The target is a GGDEF domain-containing protein from Ruminococcus gnavus, possibly one domain of it: MANTDFMTELKNRNSYETDRQNLDAKKKWNGLTVAVIDVNNLKLVNDRLGHAVGDDCIVNAARVLQSVESQKVTAYRYGGDEFILLLENYSEPEKLLVRVKEKFAKYGDK

The starting binder is a nanobody, numbered sequentially like the target: EVKLVESGGGLVQPGGSLRLSCAASGRISILYYMGWYRQTPGKQRDLVAGITSRGNTKYGDSVKGRFTISRDNTKNTVYLQMNSLKPEDTAVYYCAALVFLGGFFNPSVYWGQGTQVTVSS

Predicted starting complex, target first:
Amino acid sequence: MANTDFMTELKNRNSYETDRQNLDAKKKWNGLTVAVIDVNNLKLVNDRLGHAVGDDCIVNAARVLQSVESQKVTAYRYGGDEFILLLENYSEPEKLLVRVKEKFAKYGDK
Amino acid sequence: EVKLVESGGGLVQPGGSLRLSCAASGRISILYYMGWYRQTPGKQRDLVAGITSRGNTKYGDSVKGRFTISRDNTKNTVYLQMNSLKPEDTAVYYCAALVFLGGFFNPSVYWGQGTQVTVSS
């Protein structure tokens, strides 16, 4: 029932559904972008290395997505291994996704 | 491609100590997790100890208080200090690494060849 996912502290699925319903009610369709992001191979990580390692992967992914939040960009944990970025009136969404990919590639570097 | 090289195994008497090392080399963007797993014939590999890039550690129940995992991120190397060794610690010890290979959250799991640890009088 809460608005946030307690593992990651991102907004949760319920919050996403509410935010989308509010945008629909206000008919604010223009400039809206929804990106769905999955943690690849999470089942393999859990099966081979254990669930604690898999959970840490989820938390790290959430931190990367949290780092790109702004007035125009909101991150959600939609499911166990699924995240959503909701972009409102964001210019050049593809550039944001490239930035997110780069942050994932560099996560943990000093 | 990532390669894991274990060292430090051998024969030791009960109550003795060994220190295992595992060095990762190759194309490594992020070495997110390294761990030690052990296997006796006919059984699955069991977690011994693991450590994440953020420093979180986890130990198997039978080794807590006796084994210590540590890592040197500058050398991409993980160490397992094994103290107060018992005959039931006898196993092949495998190094594992979870690596992100420059993709959008695309982890890959790598294993070493294994090193034998034998605890016997």

The site is largely helical, with hydrophobic target residues such as Val45, Leu49 and Phe104 alongside polar Asp56 and Asn60. All structures and binding changes here are computational predictions, not observations. Each step alters the running best, initially the starting nanobody.

Problem: In step 1, what follows from changing glycine 103 to aspartate in CDR3?

Solution: Computed binding goes up, and this becomes the running best. The start has no dependable placement on the target, whereas this variant does. Its Asp103 only grazes target Lys101, so charge attraction may help but hardly explains the gain.

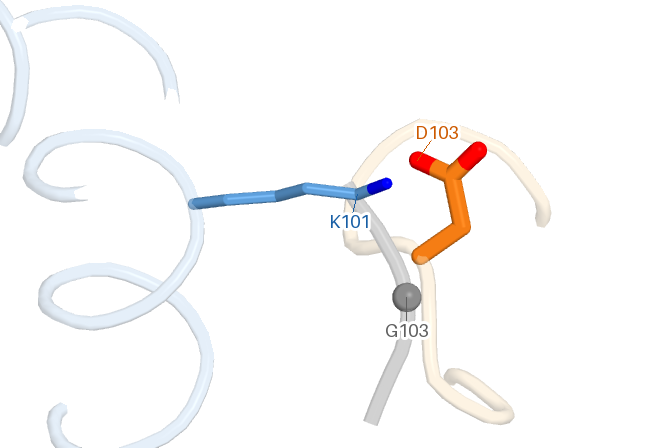
Glycine 103 to aspartate near target Lys101, with the old residue gray, the new orange and the target's blue. Throughout, dashed lines are the polar contacts of just the one model drawn; a bond that most other predictions lack is treated as absent in the text.

Problem: Step 2 takes tyrosine 33 to phenylalanine in CDR1, with phenylalanine 104 to serine and phenylalanine 105 to tyrosine in CDR3. What happens?

Solution: The predicted effect is negative, and the pose becomes uncertain. Previously, binder Tyr33 lies against target Leu49 and Val53, binder Phe104 against target Ala61 and Phe104, and binder Phe105 along target Ile37 to Val39. Serine cannot match a ring's hydrophobic surface, though any replacement could be responsible.

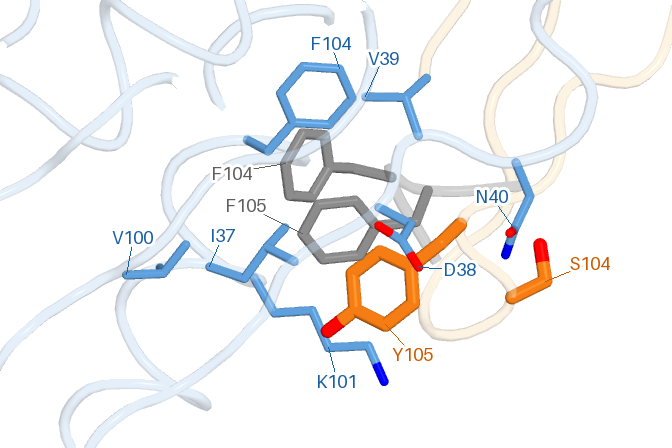
Phenylalanine 104 to serine and phenylalanine 105 to tyrosine, overlaid on the earlier pose near target Val39 and Phe104.

Problem: How does step 3 fare, with serine 29 to threonine, tyrosine 32 to leucine and valine 109 to tryptophan?

Solution: Computed binding goes down sharply, with no reliable placement. In CDR1, Ser29 only brushes the target, but Tyr32 hydrogen-bonds to target Asp56 and Asn60, which a leucine side chain cannot do. Tryptophan may also crowd target Leu49, where CDR3's Val109 rests.

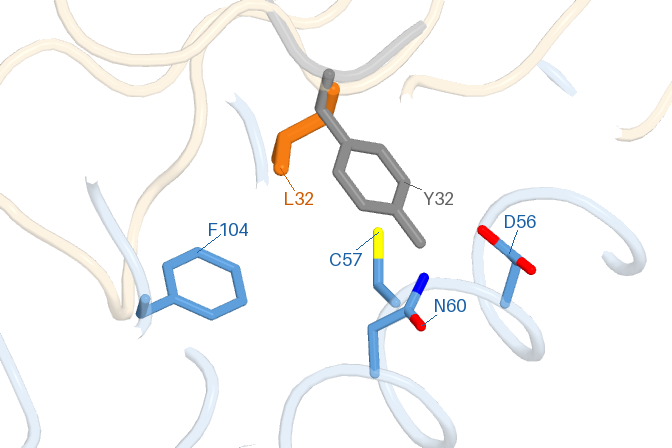
Tyrosine 32 to leucine, overlaid on the earlier pose near target Asp56 and Asn60.

Problem: Step 4 combines serine 53 to leucine, phenylalanine 105 to tyrosine and serine 108 to glycine. What results?

Solution: The set is predicted to be deleterious and leaves the pose unresolved. Beforehand, CDR2's Ser53 meets target Gly108, while CDR3's Ser108 has no steady partner. A hydroxyl on binder Phe105 may suit target Ile37 and Val39 poorly, but its effect is not isolated.

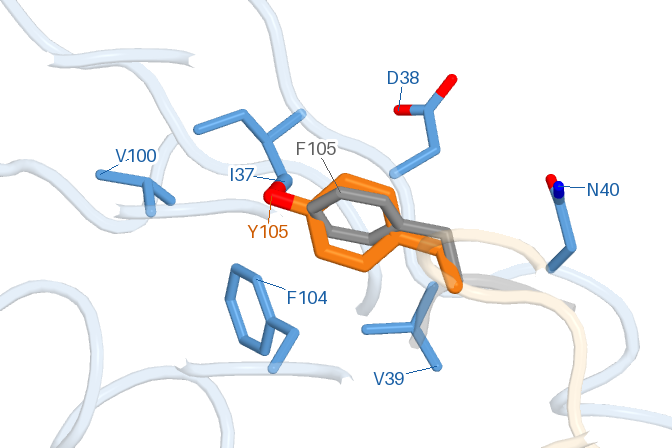
Phenylalanine 105 to tyrosine near target Ile37 through Asn40.

Problem: What does tyrosine 32 to histidine do alone, in step 5?

Solution: Computed binding goes down, and the placement is doubtful. Binder Tyr32 lies against target Asp56 and Cys57 and hydrogen-bonds to Asp56 and Asn60. The shorter histidine may fail to reproduce those contacts in this particular design.

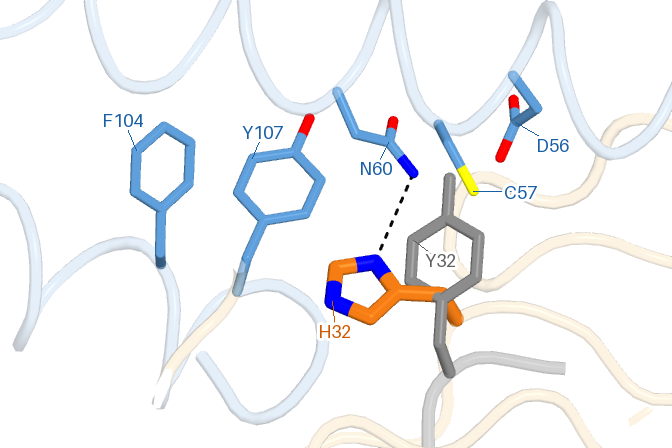
Tyrosine 32 to histidine near target Asp56, Cys57 and Asn60.

Problem: And alanine 96 to phenylalanine, at the base of CDR3, in step 6?

Solution: The predicted effect is strongly negative, with no trustworthy pose. Alanine only skims target Leu49. A large ring probably lacks room there or disturbs the loop.

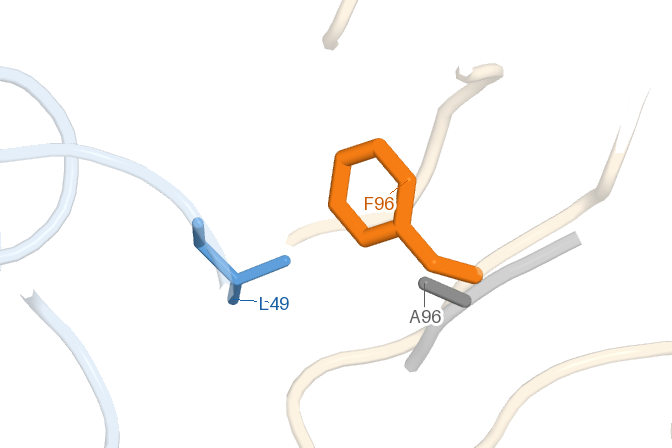
Alanine 96 to phenylalanine near target Leu49.

Problem: Step 7 changes isoleucine 30 to phenylalanine, tyrosine 33 to tryptophan and leucine 98 to tyrosine. How does it compare?

Solution: It is predicted to be highly deleterious, and the binder cannot be placed reliably. Binder Ile30 originally meets target Phe104 and Ala105, while binder Tyr33 and Leu98 share target Leu49. Enlarging all three may overfill existing contacts.

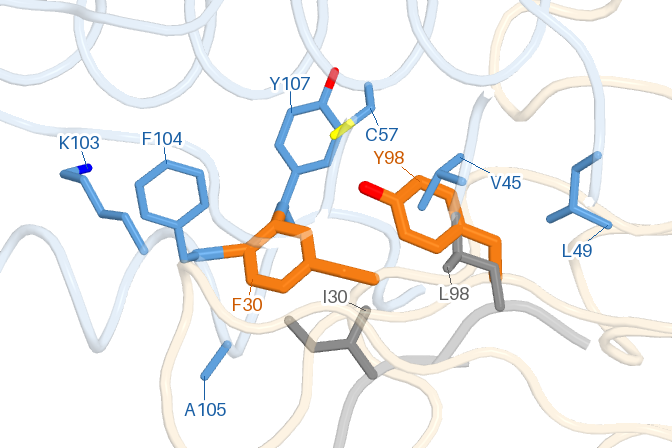
Isoleucine 30 to phenylalanine and leucine 98 to tyrosine, with target Val45, Leu49, Phe104 and Ala105.

Problem: What comes of step 8: isoleucine 30 to arginine, tyrosine 32 to arginine and, in CDR2, lysine 58 to leucine?

Solution: The predicted effect is positive, and all three carry forward. Binder Arg30 keeps contact with target Ala105. Position 32 exchanges its bonds to target Asp56 and Asn60 for bonds to the backbone of target Phe104 and Tyr107, a natural role for arginine's long hydrogen-bond donor. Leu58, like the lysine, rests on target Ala52. The credit cannot be divided.

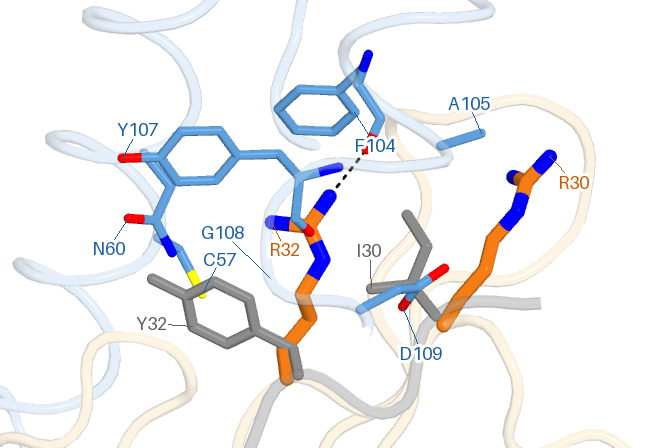
Isoleucine 30 to arginine and tyrosine 32 to arginine near target Phe104, Ala105 and Tyr107.

Problem: Step 9 takes leucine 98 to aspartate, phenylalanine 105 to tyrosine and proline 107 to threonine, all in CDR3. What happens?

Solution: Computed binding goes far down, and the pose is uncertain. Binder Leu98 and Pro107 previously share target Val45, with Leu98 also covering Leu49. Every replacement adds polarity, and a charge against that hydrophobic patch is plausibly costly.

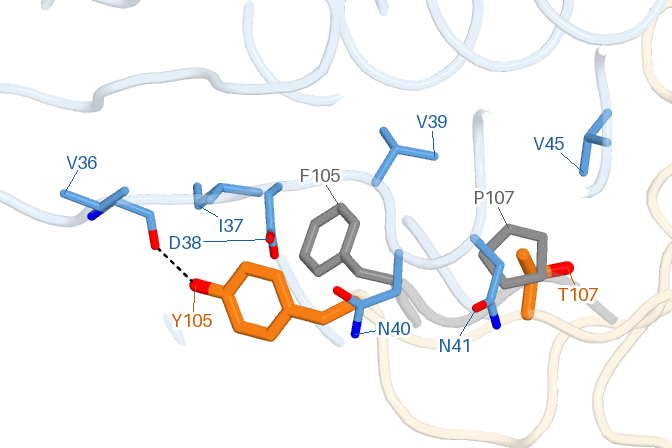
Phenylalanine 105 to tyrosine and proline 107 to threonine near target Val39, Asn40 and Val45.

Problem: What about step 10, with serine 53 to isoleucine, phenylalanine 105 to methionine and valine 109 to tyrosine?

Solution: Together they are predicted to be deleterious. Binder Ile53 still meets target Gly108. Methionine keeps a backbone bond with target Asn40 but trades Ile37 and Asp38 for Ala61 and Phe83. Tyrosine leaves target Leu49 for Leu44 and a hydrogen bond to Arg48. The new contacts apparently do not repay those lost.

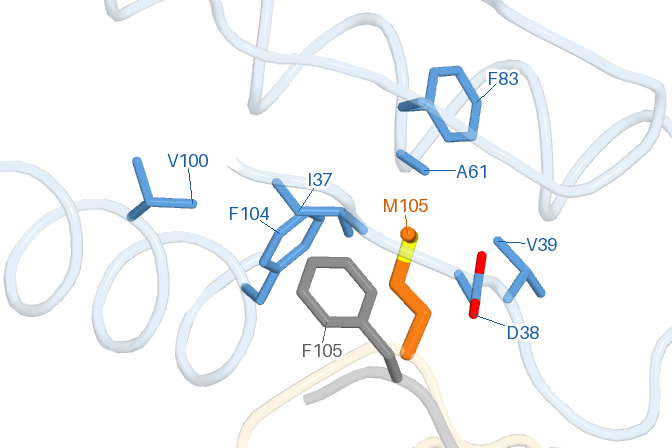
Phenylalanine 105 to methionine near target Ile37, Val39, Ala61 and Phe83.

Problem: Step 11 changes arginine 32 to histidine, arginine 54 to serine and aspartate 103 to glycine. What results?

Solution: Computed binding goes up greatly, giving a new running best with a shifted pose. Binder His32 hydrogen-bonds to target Asp56 and Asn60 in place of arginine's backbone bonds. CDR2's Ser54 gives up only faint contacts, Gly103 stays marginal, and binder Arg30 now bonds to target Ala105's backbone. Histidine loses in step 5 and aspartate beats glycine in step 1, so these preferences probably depend on the surrounding sequence.

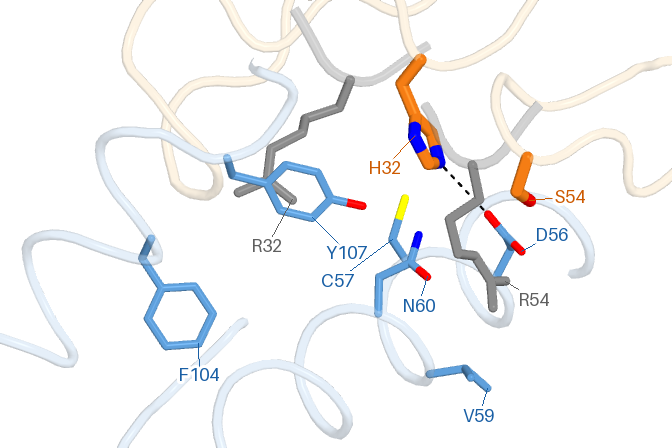
Arginine 32 to histidine and arginine 54 to serine near target Asp56, Asn60 and Tyr107.

Problem: How does step 12 fare, with arginine 30 to leucine, phenylalanine 104 to tyrosine and phenylalanine 105 to tyrosine?

Solution: The predicted effect is heavily negative. Binder Phe104 nestles among target Val39, Leu42, Cys57, Ala61, Phe104 and Tyr107, of which tyrosine retains only Phe104. Binder Tyr105 takes over part of that pocket, and Leu30 loses arginine's polar bonds. A hydroxyl at 104 may be unwelcome in such hydrophobic surroundings.

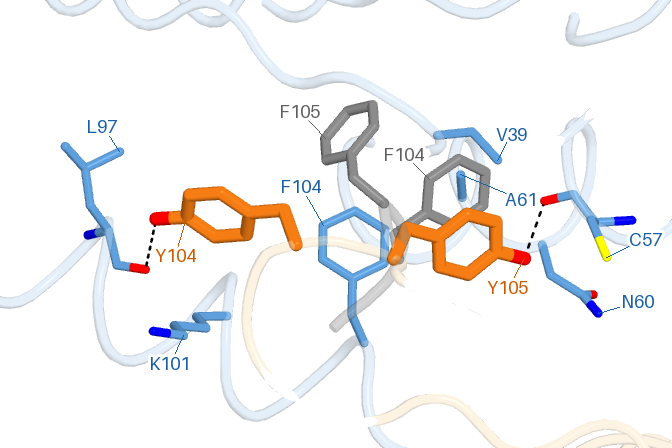
Phenylalanines 104 and 105 to tyrosine near target Val39, Cys57 and Phe104, with the old binder overlaid on the new pose.

Problem: What does proline 107 to tyrosine do in step 13?

Solution: Computed binding goes down. Proline sits on target Val45, whereas tyrosine reaches target Cys57 and Phe104 in a shifted pose. Binder His32 loses its bonds to target Asp56 and Asn60, suggesting that rigid proline helps hold the wider arrangement.

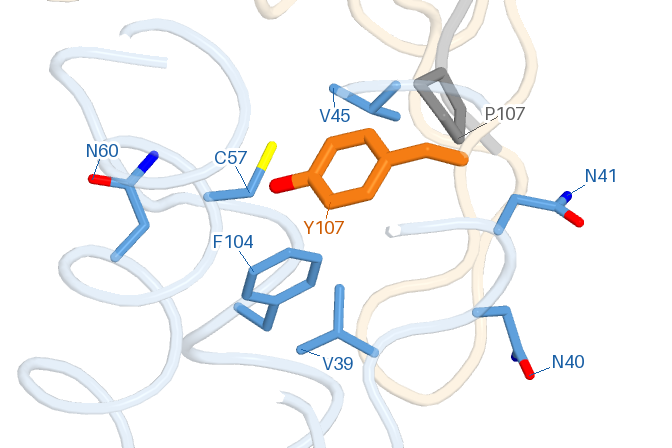
Proline 107 to tyrosine with target Val45, Cys57 and Phe104.

Problem: And phenylalanine 104 to glycine, in step 14?

Solution: This is predicted to be severely deleterious. The ring's pocket contacts give way to glancing ones with target Lys101, Phe104 and Ala105, and binder His32 loses target Asn60. As a lone replacement, it is good evidence that the ring anchors the modelled interface.

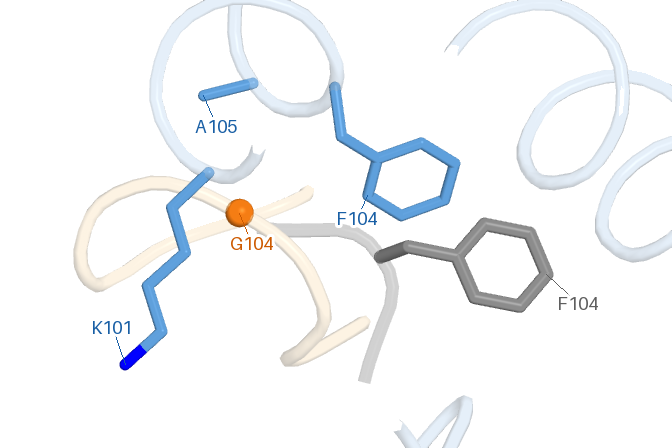
Phenylalanine 104 to glycine near target Lys101, Phe104 and Ala105, with the old binder overlaid on the new pose.

Problem: Step 15 returns histidine 32 to tyrosine. What follows?

Solution: The predicted effect is negative. Tyrosine bonds to target Asp56 and touches Cys57, but lacks histidine's bond to Asn60. Both here and in step 5, the preferred residue bridges Asp56 and Asn60, which may matter more than its identity.

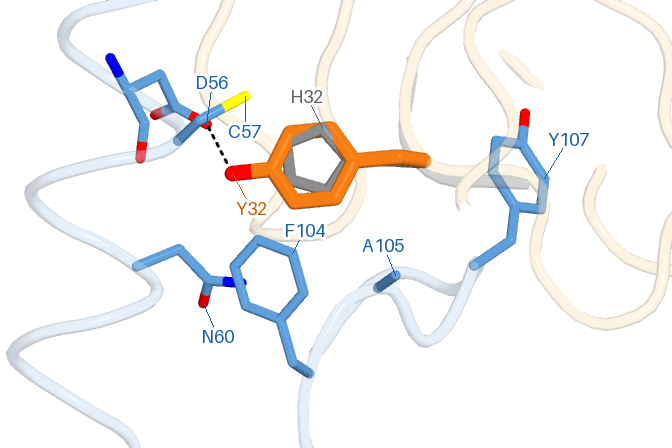
Histidine 32 to tyrosine near target Asp56 and Asn60, with the old binder overlaid on the new pose.

Problem: What comes of arginine 30 to serine, in step 16?

Solution: It is predicted to be about neutral, and the running best keeps arginine. Serine still meets target Gly108 but loses the salt bridge to Asp109 and the bond to Ala105's backbone. Those interactions seem to add little net benefit.

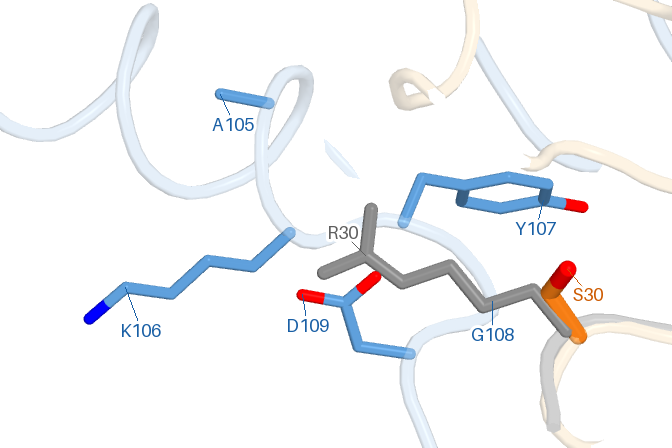
Arginine 30 to serine near target Ala105, Gly108 and Asp109.

Problem: Step 17 combines serine 29 to threonine, leucine 58 to valine and glycine 103 to isoleucine. How does it compare?

Solution: Computed binding goes down steeply, leaving no dependable pose. Binder Leu58 previously spans target Ala52 and Val53, while binder Ser29 and Gly103 make only light contact. Valine may fall short, or isoleucine may strain the loop beside the anchoring ring.

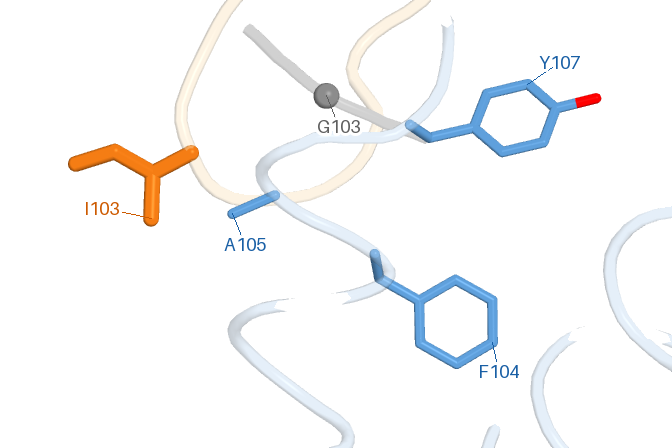
Glycine 103 to isoleucine, overlaid on the earlier pose near target Phe104, Ala105 and Tyr107.

Problem: What happens in step 18, with arginine 30 to glutamine, histidine 32 to phenylalanine and phenylalanine 104 to asparagine?

Solution: The combination is predicted to be strongly deleterious. Glutamine touches target Ala105 without arginine's polar bonds, and phenylalanine meets target Asp56 and Asn60 without hydrogen bonding. Asparagine merely brushes target Lys101, and step 14 suggests that losing this ring could suffice.

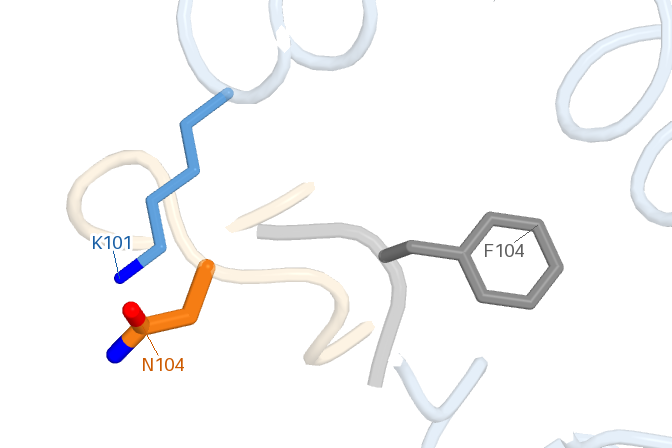
Phenylalanine 104 to asparagine near target Lys101, with the old binder overlaid on the new pose.

The best design overall comes from step 11: EVKLVESGGGLVQPGGSLRLSCAASGRISRLHYMGWYRQTPGKQRDLVAGITSSGNTLYGDSVKGRFTISRDNTKNTVYLQMNSLKPEDTAVYYCAALVFLGGFFNPSVYWGQGTQVTVSS

It differs from the start by Arg30, His32, Ser54 and Leu58, and has a confidently modelled interface with far better computed binding.

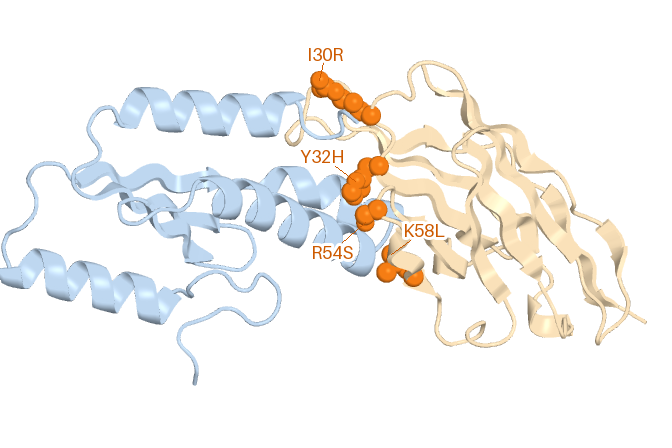
The final complex, with the target pale blue, the binder pale orange and side chains differing from the start as orange spheres.

Against this target, the predictions favor a hydrophobic CDR3: binder Phe104 in the pocket around target Val39, Cys57 and Ala61, binder Phe105 against target Ile37 and Val39, and binder Pro107 on target Val45. Binder Tyr33, Tyr37, Leu98, Val109 and Trp111 surround target Leu49. In the final setting, position 32 is best served by histidine bridging target Asp56 and Asn60, while position 30 tolerates serine. The predictions disfavor removing the ring at binder position 104 or placing bulky aromatics at 96 or 107. Tyrosine at 105 and aspartate at 98 also look worth avoiding, though they appear only alongside other replacements.